# Varying a minibinder against a bacterial nucleoside 2-deoxyribosyltransferase-like protein

Our target is a bacterial nucleoside 2-deoxyribosyltransferase-like protein.

Target sequence: MPKPLIYIAAPLFNEGERALNDAIRTTLIDAADVYLRQLDGTLLAEAIERGEAPEFATKEVFRRDIEALQRCDILLIVLNGRVVDEGAAFELGVAWALGKTCVAFKNDPRQLLAIGDNPMIAQAVSASSEVLCR

Starting binder: DSEEEREELRELTKEQARLLLKEIGKASGYKPIETEEDEDSVSIAFYPDDADESYEVVIKRTFDLAKIPYYPQ

In silico complex, binder last:
């Protein structure tokens, strides 16, 4: 049986976030293939630094990530942070609409939202409502 | 308290890991047999083959939380 492909939807704006994402990938790589945007995708800032036009770079980032979402078997969303990362939430919505299995990971104890769990996030992930409740 | 909060977070993270490993197994066509948990890890044993579910063949998948940084304060 081939290894399933996991798309990790997570914030990656700082070194700590990227290190967490790398650690999660490392723990999973024996059991699954992993798409991680900081390794396997195109980052907008890097594309602009290489001299790509911002509009072209934006389309390429989107295209590459959407293609990976279409290929994946499982979306893993990282919910760390004071709010859910908007890009990750969008990717979750796409994966859910495509019929992908969606699973949450959170090891940040801080309260995420003023009103508690976001119903769209909570309903999109399998059994994850228990991990968001403390 | 920070020790208690850390333990609660670890237990929640183990629950997430258990769910994730079960879904990985399902996506691979494997059936789970048994879950084993240590302080910092979750492991699930599976039947590895769909054509030969021999009681003698077991694949173990492990999610090791010790290598994942908890969120810094």
């Amino acid at each position: 049986m081939p290894k399933p492909l996991i798309y990790i939807a997570a914030p990656l704006f700082n070194e700590g976030e990227r290190a967490l994402n790398d650690a999660i990938r490392t723990t999973l790589i024996d059991a699954a293939d992993v798409y991680l945007r900081q390794l396997d995708g195109t980052l907008l800032a890097e594309a602009i630094e290489r001299g790509e036009a911002p509009e072209f770079a934006t389309k390429e980032v989107f295209r590459r990530d959407i293609e990976a979402l279409q290929r994946c078997d499982i979306l893993l969303i990282v919910l760390n942070g004071r709010v859910v990362d908007e890009g990750a939430a969008f990717e979750l919505g796409v994966a859910w609409a495509l019929g992908k299995t969606c699973v949450a990971f959170k090891n940040d104890p801080r309260q995420l939202l003023a009103i508690g769990d976001n119903p769209m996030i909570a309903q999109a992930v399998s059994a994850s409502s228990e991990v968001l409740c403390r | 308290d920070s020790e208690e909060e850390r333990e609660e977070l670890r237990e929640l993270t183990k629950e997430q890991a258990r769910l994730l490993l079960k879904e990985i197994g399902k996506a691979s066509g494997y059936k789970p047999i048994e879950t084993e948990e240590d302080e910092d890890s979750v492991s699930i044993a599976f039947y590895p083959d769909d054509a030969d579910e021999s009681y003698e063949v077991v694949i173990k998948r492990t999610f090791d939380l010790a290598k994942i940084p908890y969120y810094p304060q």

Nothing here is measured: every structure and every outcome is a computed prediction.

## 1. p.Leu19Glu and p.Glu23Lys

Should we adopt p.Leu19Glu and p.Glu23Lys, we expect a far weaker hold than with the starting binder, our first reference. In the binder's helix, Leu19 rests against target Ala127, and Glu23 against target Thr101 and Val103. The variant cannot be placed reliably, so we have no new contacts to inspect.

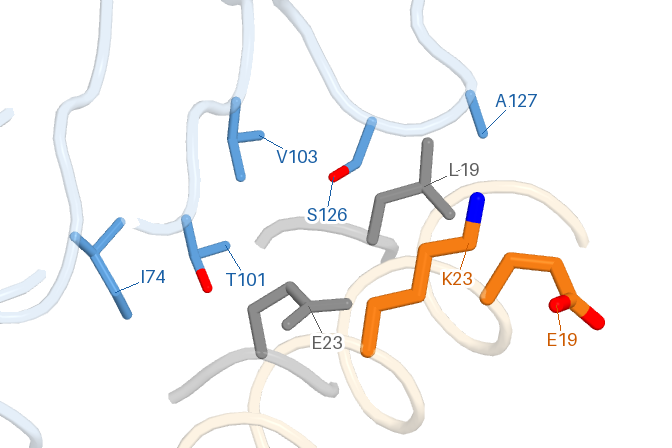
Here are p.Leu19Glu and p.Glu23Lys on the reference pose near target Thr101, Val103 and Ala127, with old side chains gray, new ones orange and target residues blue. Here and below, any dashes link polar atoms that lie close in one sampled model; the text counts only contacts that most of the models share.

## 2. p.Glu23Lys

Alone, p.Glu23Lys compromises predicted affinity. The contacts with target Thr101 and Val103 give way to an uncertain pose, suggesting that a long, positive side chain suits this spot poorly.

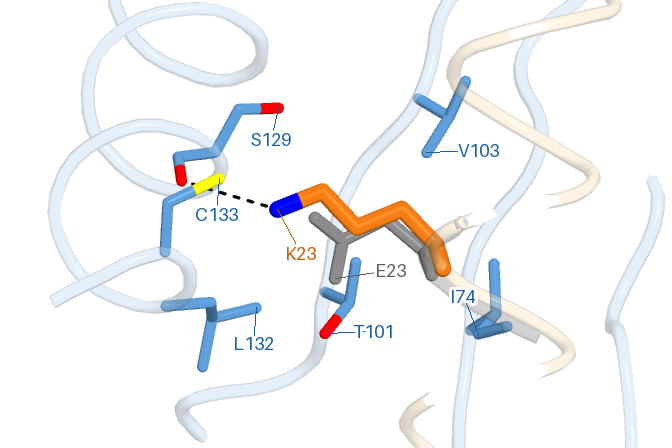
We see p.Glu23Lys beside target Ile74, Thr101 and Val103.

## 3. p.Glu15Val and p.Ser28Met

Against the reference, p.Glu15Val with p.Ser28Met loses heavily on predicted affinity. Binder Glu15 grazes target Val131, while Ser28, further along the helix, brushes the target's N-terminus. Methionine might crowd that spot, but without a dependable pose we can only guess.

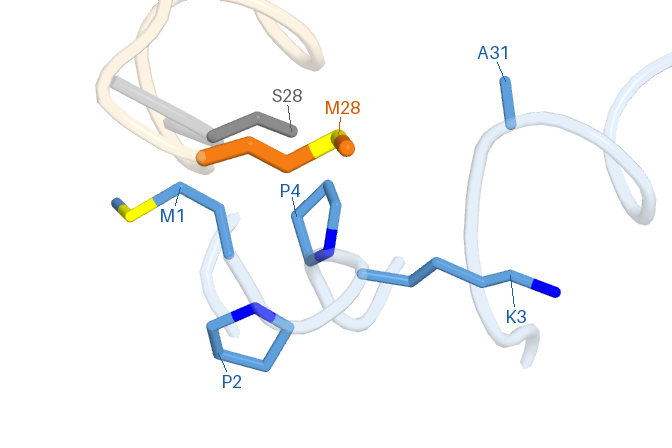
On the reference pose, p.Ser28Met appears near target Met1, Pro2 and Pro4.

## 4. p.Glu23Ala and p.Arg61Ile

If we take p.Glu23Ala and p.Arg61Ile, the modelled grip becomes much weaker. We replace both the helix residue meeting target Thr101 and Val103 and the third-strand arginine meeting target Ala31. No trustworthy arrangement emerges, and we cannot divide the blame.

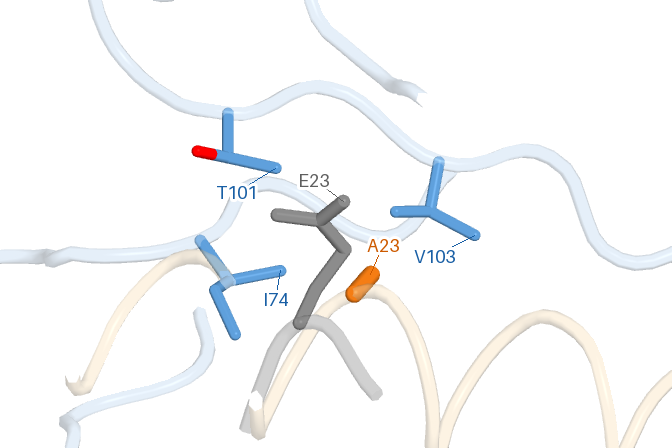
This is p.Glu23Ala with target Ile74, Thr101 and Val103.

## 5. p.Ile59Asp and p.Tyr70Gly

Together, p.Ile59Asp and p.Tyr70Gly boost predicted affinity. On the binder's third strand, Ile59 has no lasting partner, whereas aspartate just reaches target Met1. Binder loop position 70 skims target Asn107 before and after, and binder Glu23 lets go of target Val103. Glycine may relax the loop, but the contacts hardly explain the gain. Both changes enter the reference.

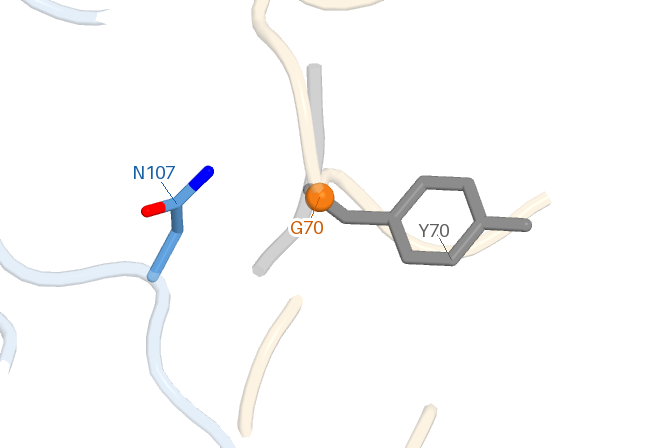
We see p.Tyr70Gly beside target Asn107.

## 6. p.Leu9Ala and p.Tyr30Gly

The variant with p.Leu9Ala and p.Tyr30Gly trails the new reference badly on computed affinity. Binder Leu9 spans target Asn107 and Pro109, while alanine keeps only the proline. Removing the binder's Tyr30 ring leaves target Met1 scarcely touched by that position. Other contacts come and go, but the lost nonpolar surface plausibly outweighs any gains.

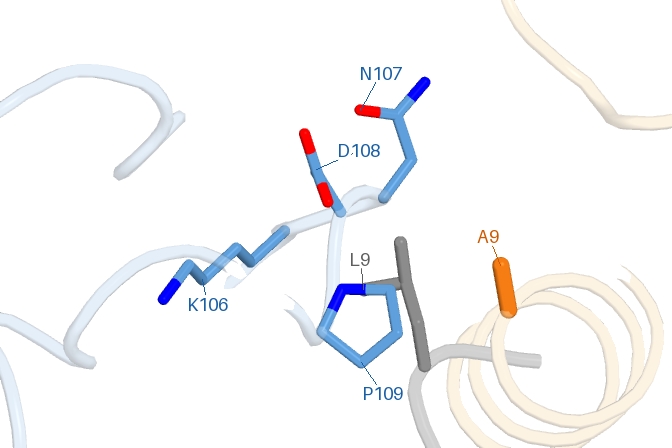
Here p.Leu9Ala faces target Asn107 and Pro109.

## 7. p.Leu19Glu and p.Arg61Asn

Should p.Leu19Glu and p.Arg61Asn go in, we predict a far looser hold. Binder Leu19 has no persistent contact in this reference, but binder Arg61 lies against target Met1 and Ala31 and hydrogen-bonds to the backbone of target Asp30. Asparagine may be too short for that job, though the pose is unresolved and neither change is isolated.

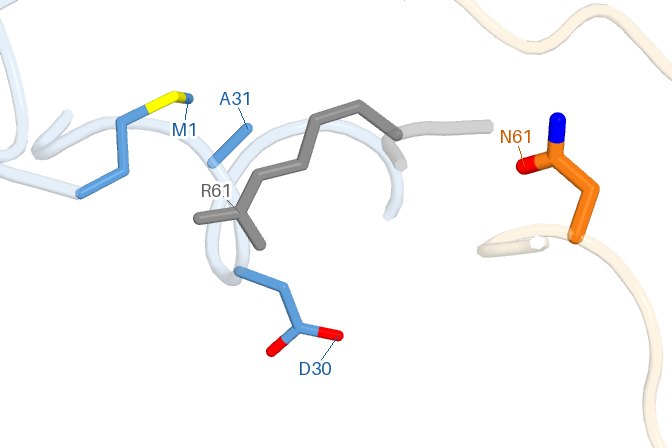
Laid onto the reference pose, p.Arg61Asn sits near target Met1, Asp30 and Ala31.

## 8. p.Leu9Val and p.Glu23Gly

Combining p.Leu9Val and p.Glu23Gly severely compromises modelled affinity. Valine keeps target Pro109 but misses Asn107, and binder Thr13 leaves target Phe105, both as in variant 6. Glycine trades target Thr101 for a faint touch on Ile74. Both replacements also favor helices less, which may add to the cost.

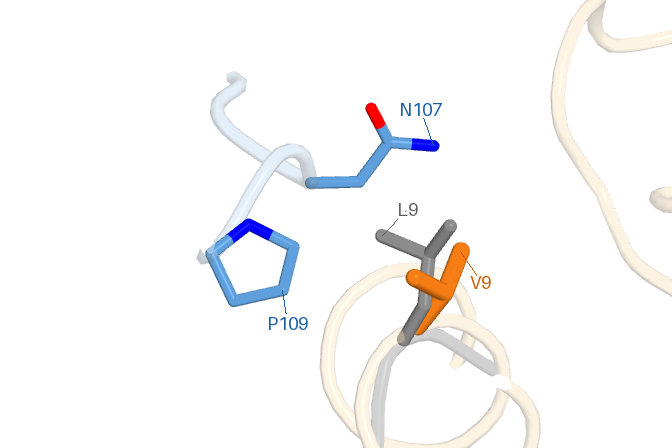
With the old binder on the new pose, p.Leu9Val appears by target Asn107 and Pro109.

## 9. p.Glu5Gln

Against the reference, p.Glu5Gln roughly ties on predicted affinity. Early in the binder's helix, glutamate only grazes target Leu112, and glutamine finds no regular partner. The charge seems to matter little, and we keep the reference.

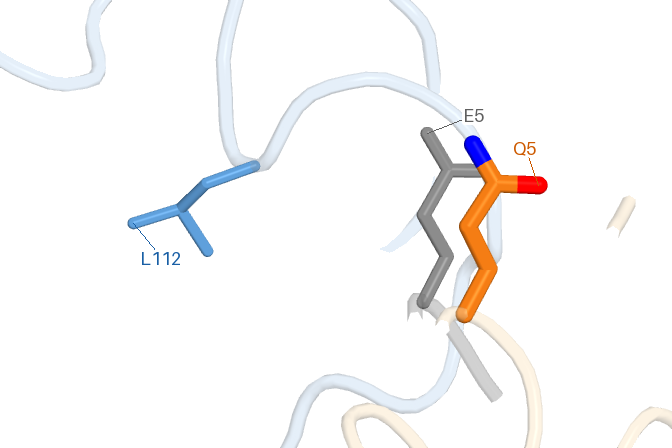
This is p.Glu5Gln near target Leu112.

## 10. p.Glu23Lys

If we put p.Glu23Lys into the current reference, the expected hold is much weaker. Glutamate leans on target Thr101, while lysine again leaves the pose uncertain. We now see lysine disfavored in two backgrounds.

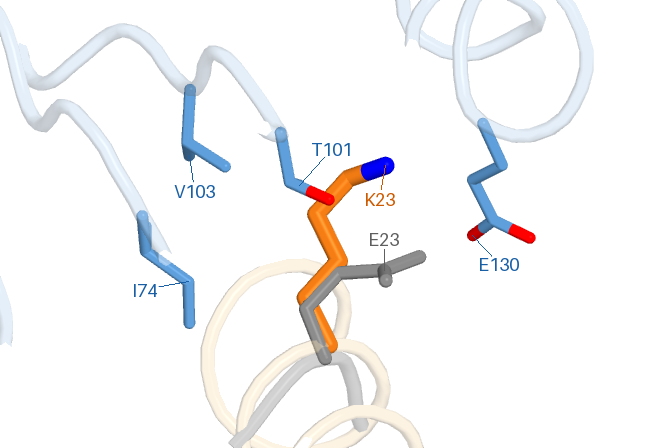
Here is p.Glu23Lys among target Ile74, Thr101, Val103 and Glu130.

## 11. p.Gln16Asn and p.Phe63Arg

The pair p.Gln16Asn and p.Phe63Arg sharply cuts predicted affinity. Binder Gln16 lies on target Phe105 and hydrogen-bonds to the target's Lys106 backbone, while binder Phe63 covers target Thr27 and Leu28. A shorter amide may miss that bond, and arginine brings charge to a largely nonpolar patch. With no reliable pose, both remain inferences.

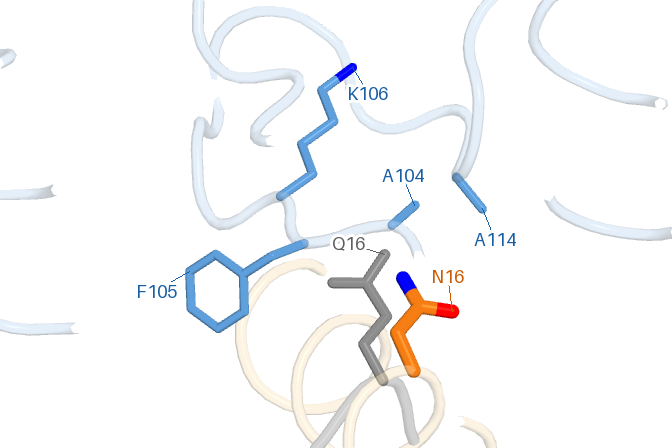
On the reference pose, we see p.Gln16Asn by target Phe105 and Lys106.

## 12. p.Glu5Phe and p.Leu9Lys

The variant carrying p.Glu5Phe and p.Leu9Lys loses by a wide margin on computed affinity. Binder Glu5 merely skims target Leu112, whereas binder Leu9 nestles against target Asn107 and Pro109. We might suspect the lost leucine, but position 9 has never changed alone, and this complex is too uncertain to read.

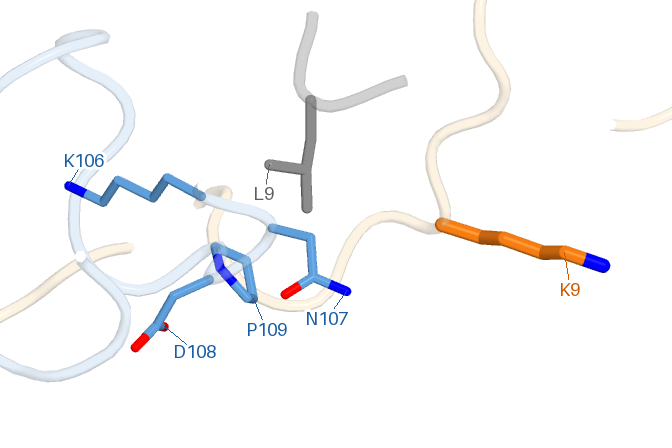
Overlaid on the reference pose, p.Leu9Lys faces target Asn107 and Pro109.

## 13. p.Ile68Phe

Should we adopt p.Ile68Phe, we expect the target to be held more weakly. From a binder loop, isoleucine fits against target Ala23, Ile24 and Phe105. The ring keeps Phe105 but exchanges the other two for target Thr27. Both side chains are hydrophobic, so shape probably makes the difference.

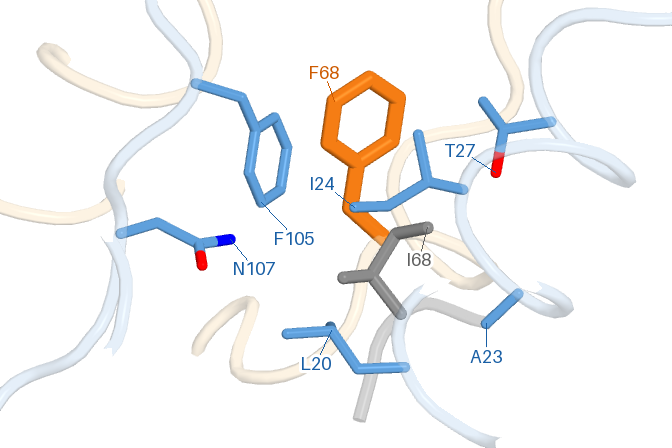
Here is p.Ile68Phe among target Ala23, Ile24, Thr27 and Phe105.

## 14. p.Tyr71Glu

The p.Tyr71Glu change lowers predicted affinity. In the same loop, tyrosine lightly meets target Asn107, whereas glutamate settles against target Pro109. A carboxylate may be a poor partner for proline's nonpolar ring, though the contacts alone do not explain the loss.

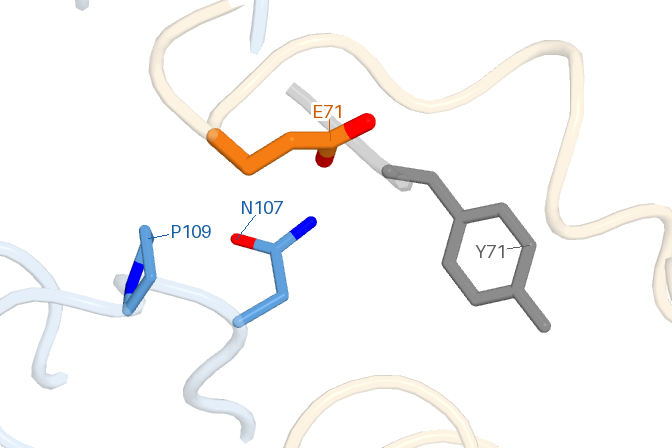
With the old binder on the new pose, p.Tyr71Glu lies near target Asn107 and Pro109.

## 15. p.Leu12Phe and p.Ile24Met

Against the reference, p.Leu12Phe with p.Ile24Met falls far behind on modelled affinity. Binder Leu12 brushes target Lys106 and Leu112, while phenylalanine presses on target Lys106 and Val131. Methionine keeps isoleucine's partners, target Pro4, Ile6 and Ala31, and adds Leu28. So more contact need not help; perhaps the larger side chains disturb how the helix sits.

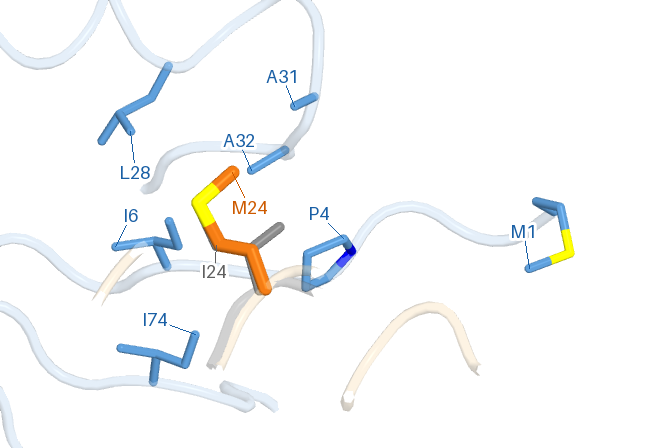
We see p.Ile24Met amid target Pro4, Ile6, Leu28 and Ala31.

## 16. p.Glu23Ala and p.Tyr47Ile

If we adopt p.Glu23Ala and p.Tyr47Ile, the predicted hold tightens. Where glutamate rests on target Thr101, alanine lightly meets target Ile74, Thr101 and Val103. Binder position 47, on the second strand, has no lasting target contact either way. Binder Asp59 gains packing and a hydrogen bond to the target's Met1 backbone, while binder Arg61 loses its bond to target Asp30.

Small, helix-friendly alanine may suit this mostly nonpolar patch. Yet it also appears in variant 4, with a different companion and a large loss, so we credit the pair and carry both forward.

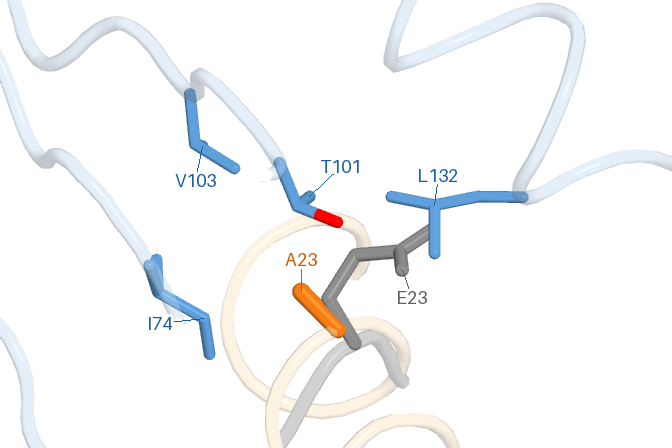
This is p.Glu23Ala beside target Ile74, Thr101 and Val103.

## 17. p.Asp1Met

The p.Asp1Met change boosts computed affinity. At the binder's N-terminus, aspartate has no stable partner, while methionine brushes target Pro109 and Leu112. A flexible, nonpolar side chain plausibly suits those residues, light though the contact is. This becomes our reference.

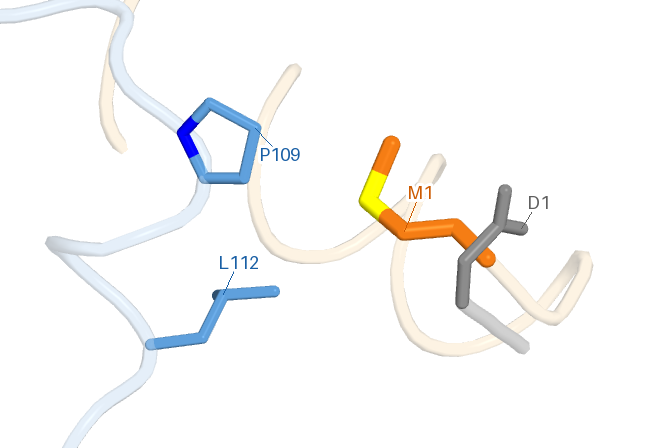
Here p.Asp1Met appears with target Pro109 and Leu112.

## 18. p.Lys22Glu and p.Tyr30Met

The variant with p.Lys22Glu and p.Tyr30Met loses heavily to that reference on predicted affinity. Binder position 22 makes no sustained contact with either charge. Methionine, like tyrosine, meets target Met1, but binder Phe46 loses that partner, even as the binder's own Met1 settles onto target Pro109. The ring may organize this corner, though the charge reversal could also matter.

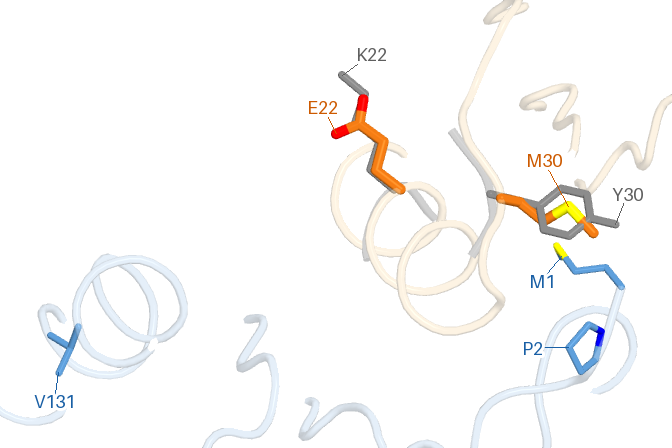
We see p.Tyr30Met and p.Lys22Glu with target Met1, Pro2 and Val131.

## 19. p.Lys26His and p.Gly70His

Should p.Lys26His and p.Gly70His be adopted, we expect about the same hold. Binder position 26 swaps a salt bridge with target Glu130 for packing against target Leu132. Binder position 70 goes from skimming target Asn107 to resting on Pro109. Gains and losses may cancel, and the reference stays.

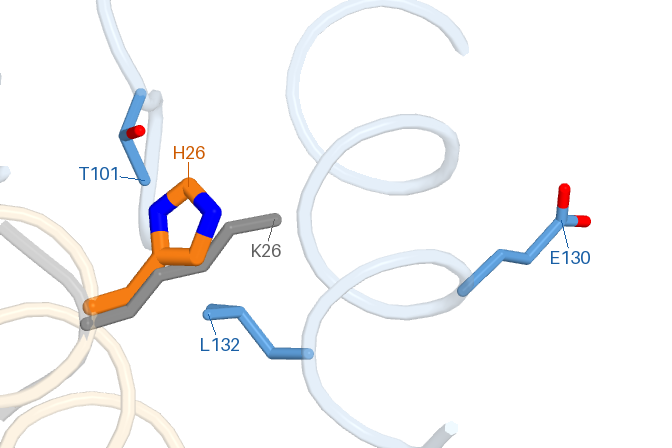
Here is p.Lys26His near target Glu130 and Leu132.

## What this target wants

Our best design is variant 17, predicted to bind far better than the start. It carries p.Asp1Met, p.Glu23Ala, p.Tyr47Ile, p.Ile59Asp and p.Tyr70Gly.

Final binder: MSEEEREELRELTKEQARLLLKAIGKASGYKPIETEEDEDSVSIAFIPDDADESYEVVDKRTFDLAKIPGYPQ

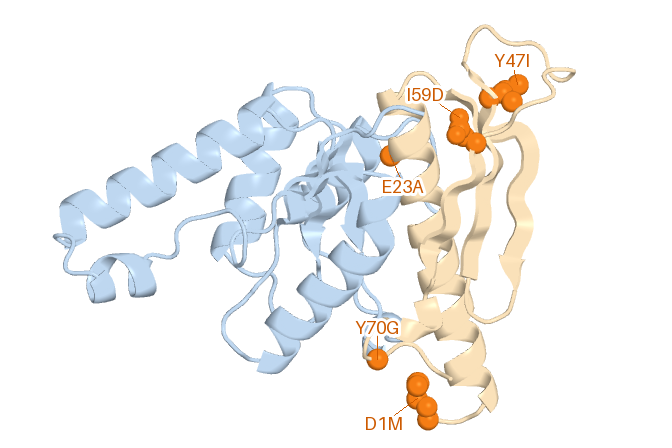
The whole final complex shows the target in pale blue and the binder in pale orange, with side chains that differ from the start as orange spheres.

The predictions favor a well-fitted nonpolar center. Binder Leu20 meets target Leu28 and Leu76, binder Ile24 meets target Pro4, Ile6 and Ala31, and binder Phe63 and Ile68 share target Phe105. Nearby, binder Leu9 spans target Asn107 and Pro109.

Around that center, they favor polar side chains that reach the target's backbone: binder Gln16 to target Lys106, and binder Asp59 to target Met1, which binder Tyr30, Phe46 and Arg61 also surround. In the binder they prefer methionine at position 1 and, alongside their companion changes, alanine at 23 and glycine at 70.

They argue most directly against lysine at binder position 23, phenylalanine at 68 and glutamate at 71. From paired changes only, they also caution against shrinking or charging Leu9, shortening Gln16, enlarging Leu12 or Ser28, and replacing Ile24, Tyr30, Arg61 or Phe63 in the binder.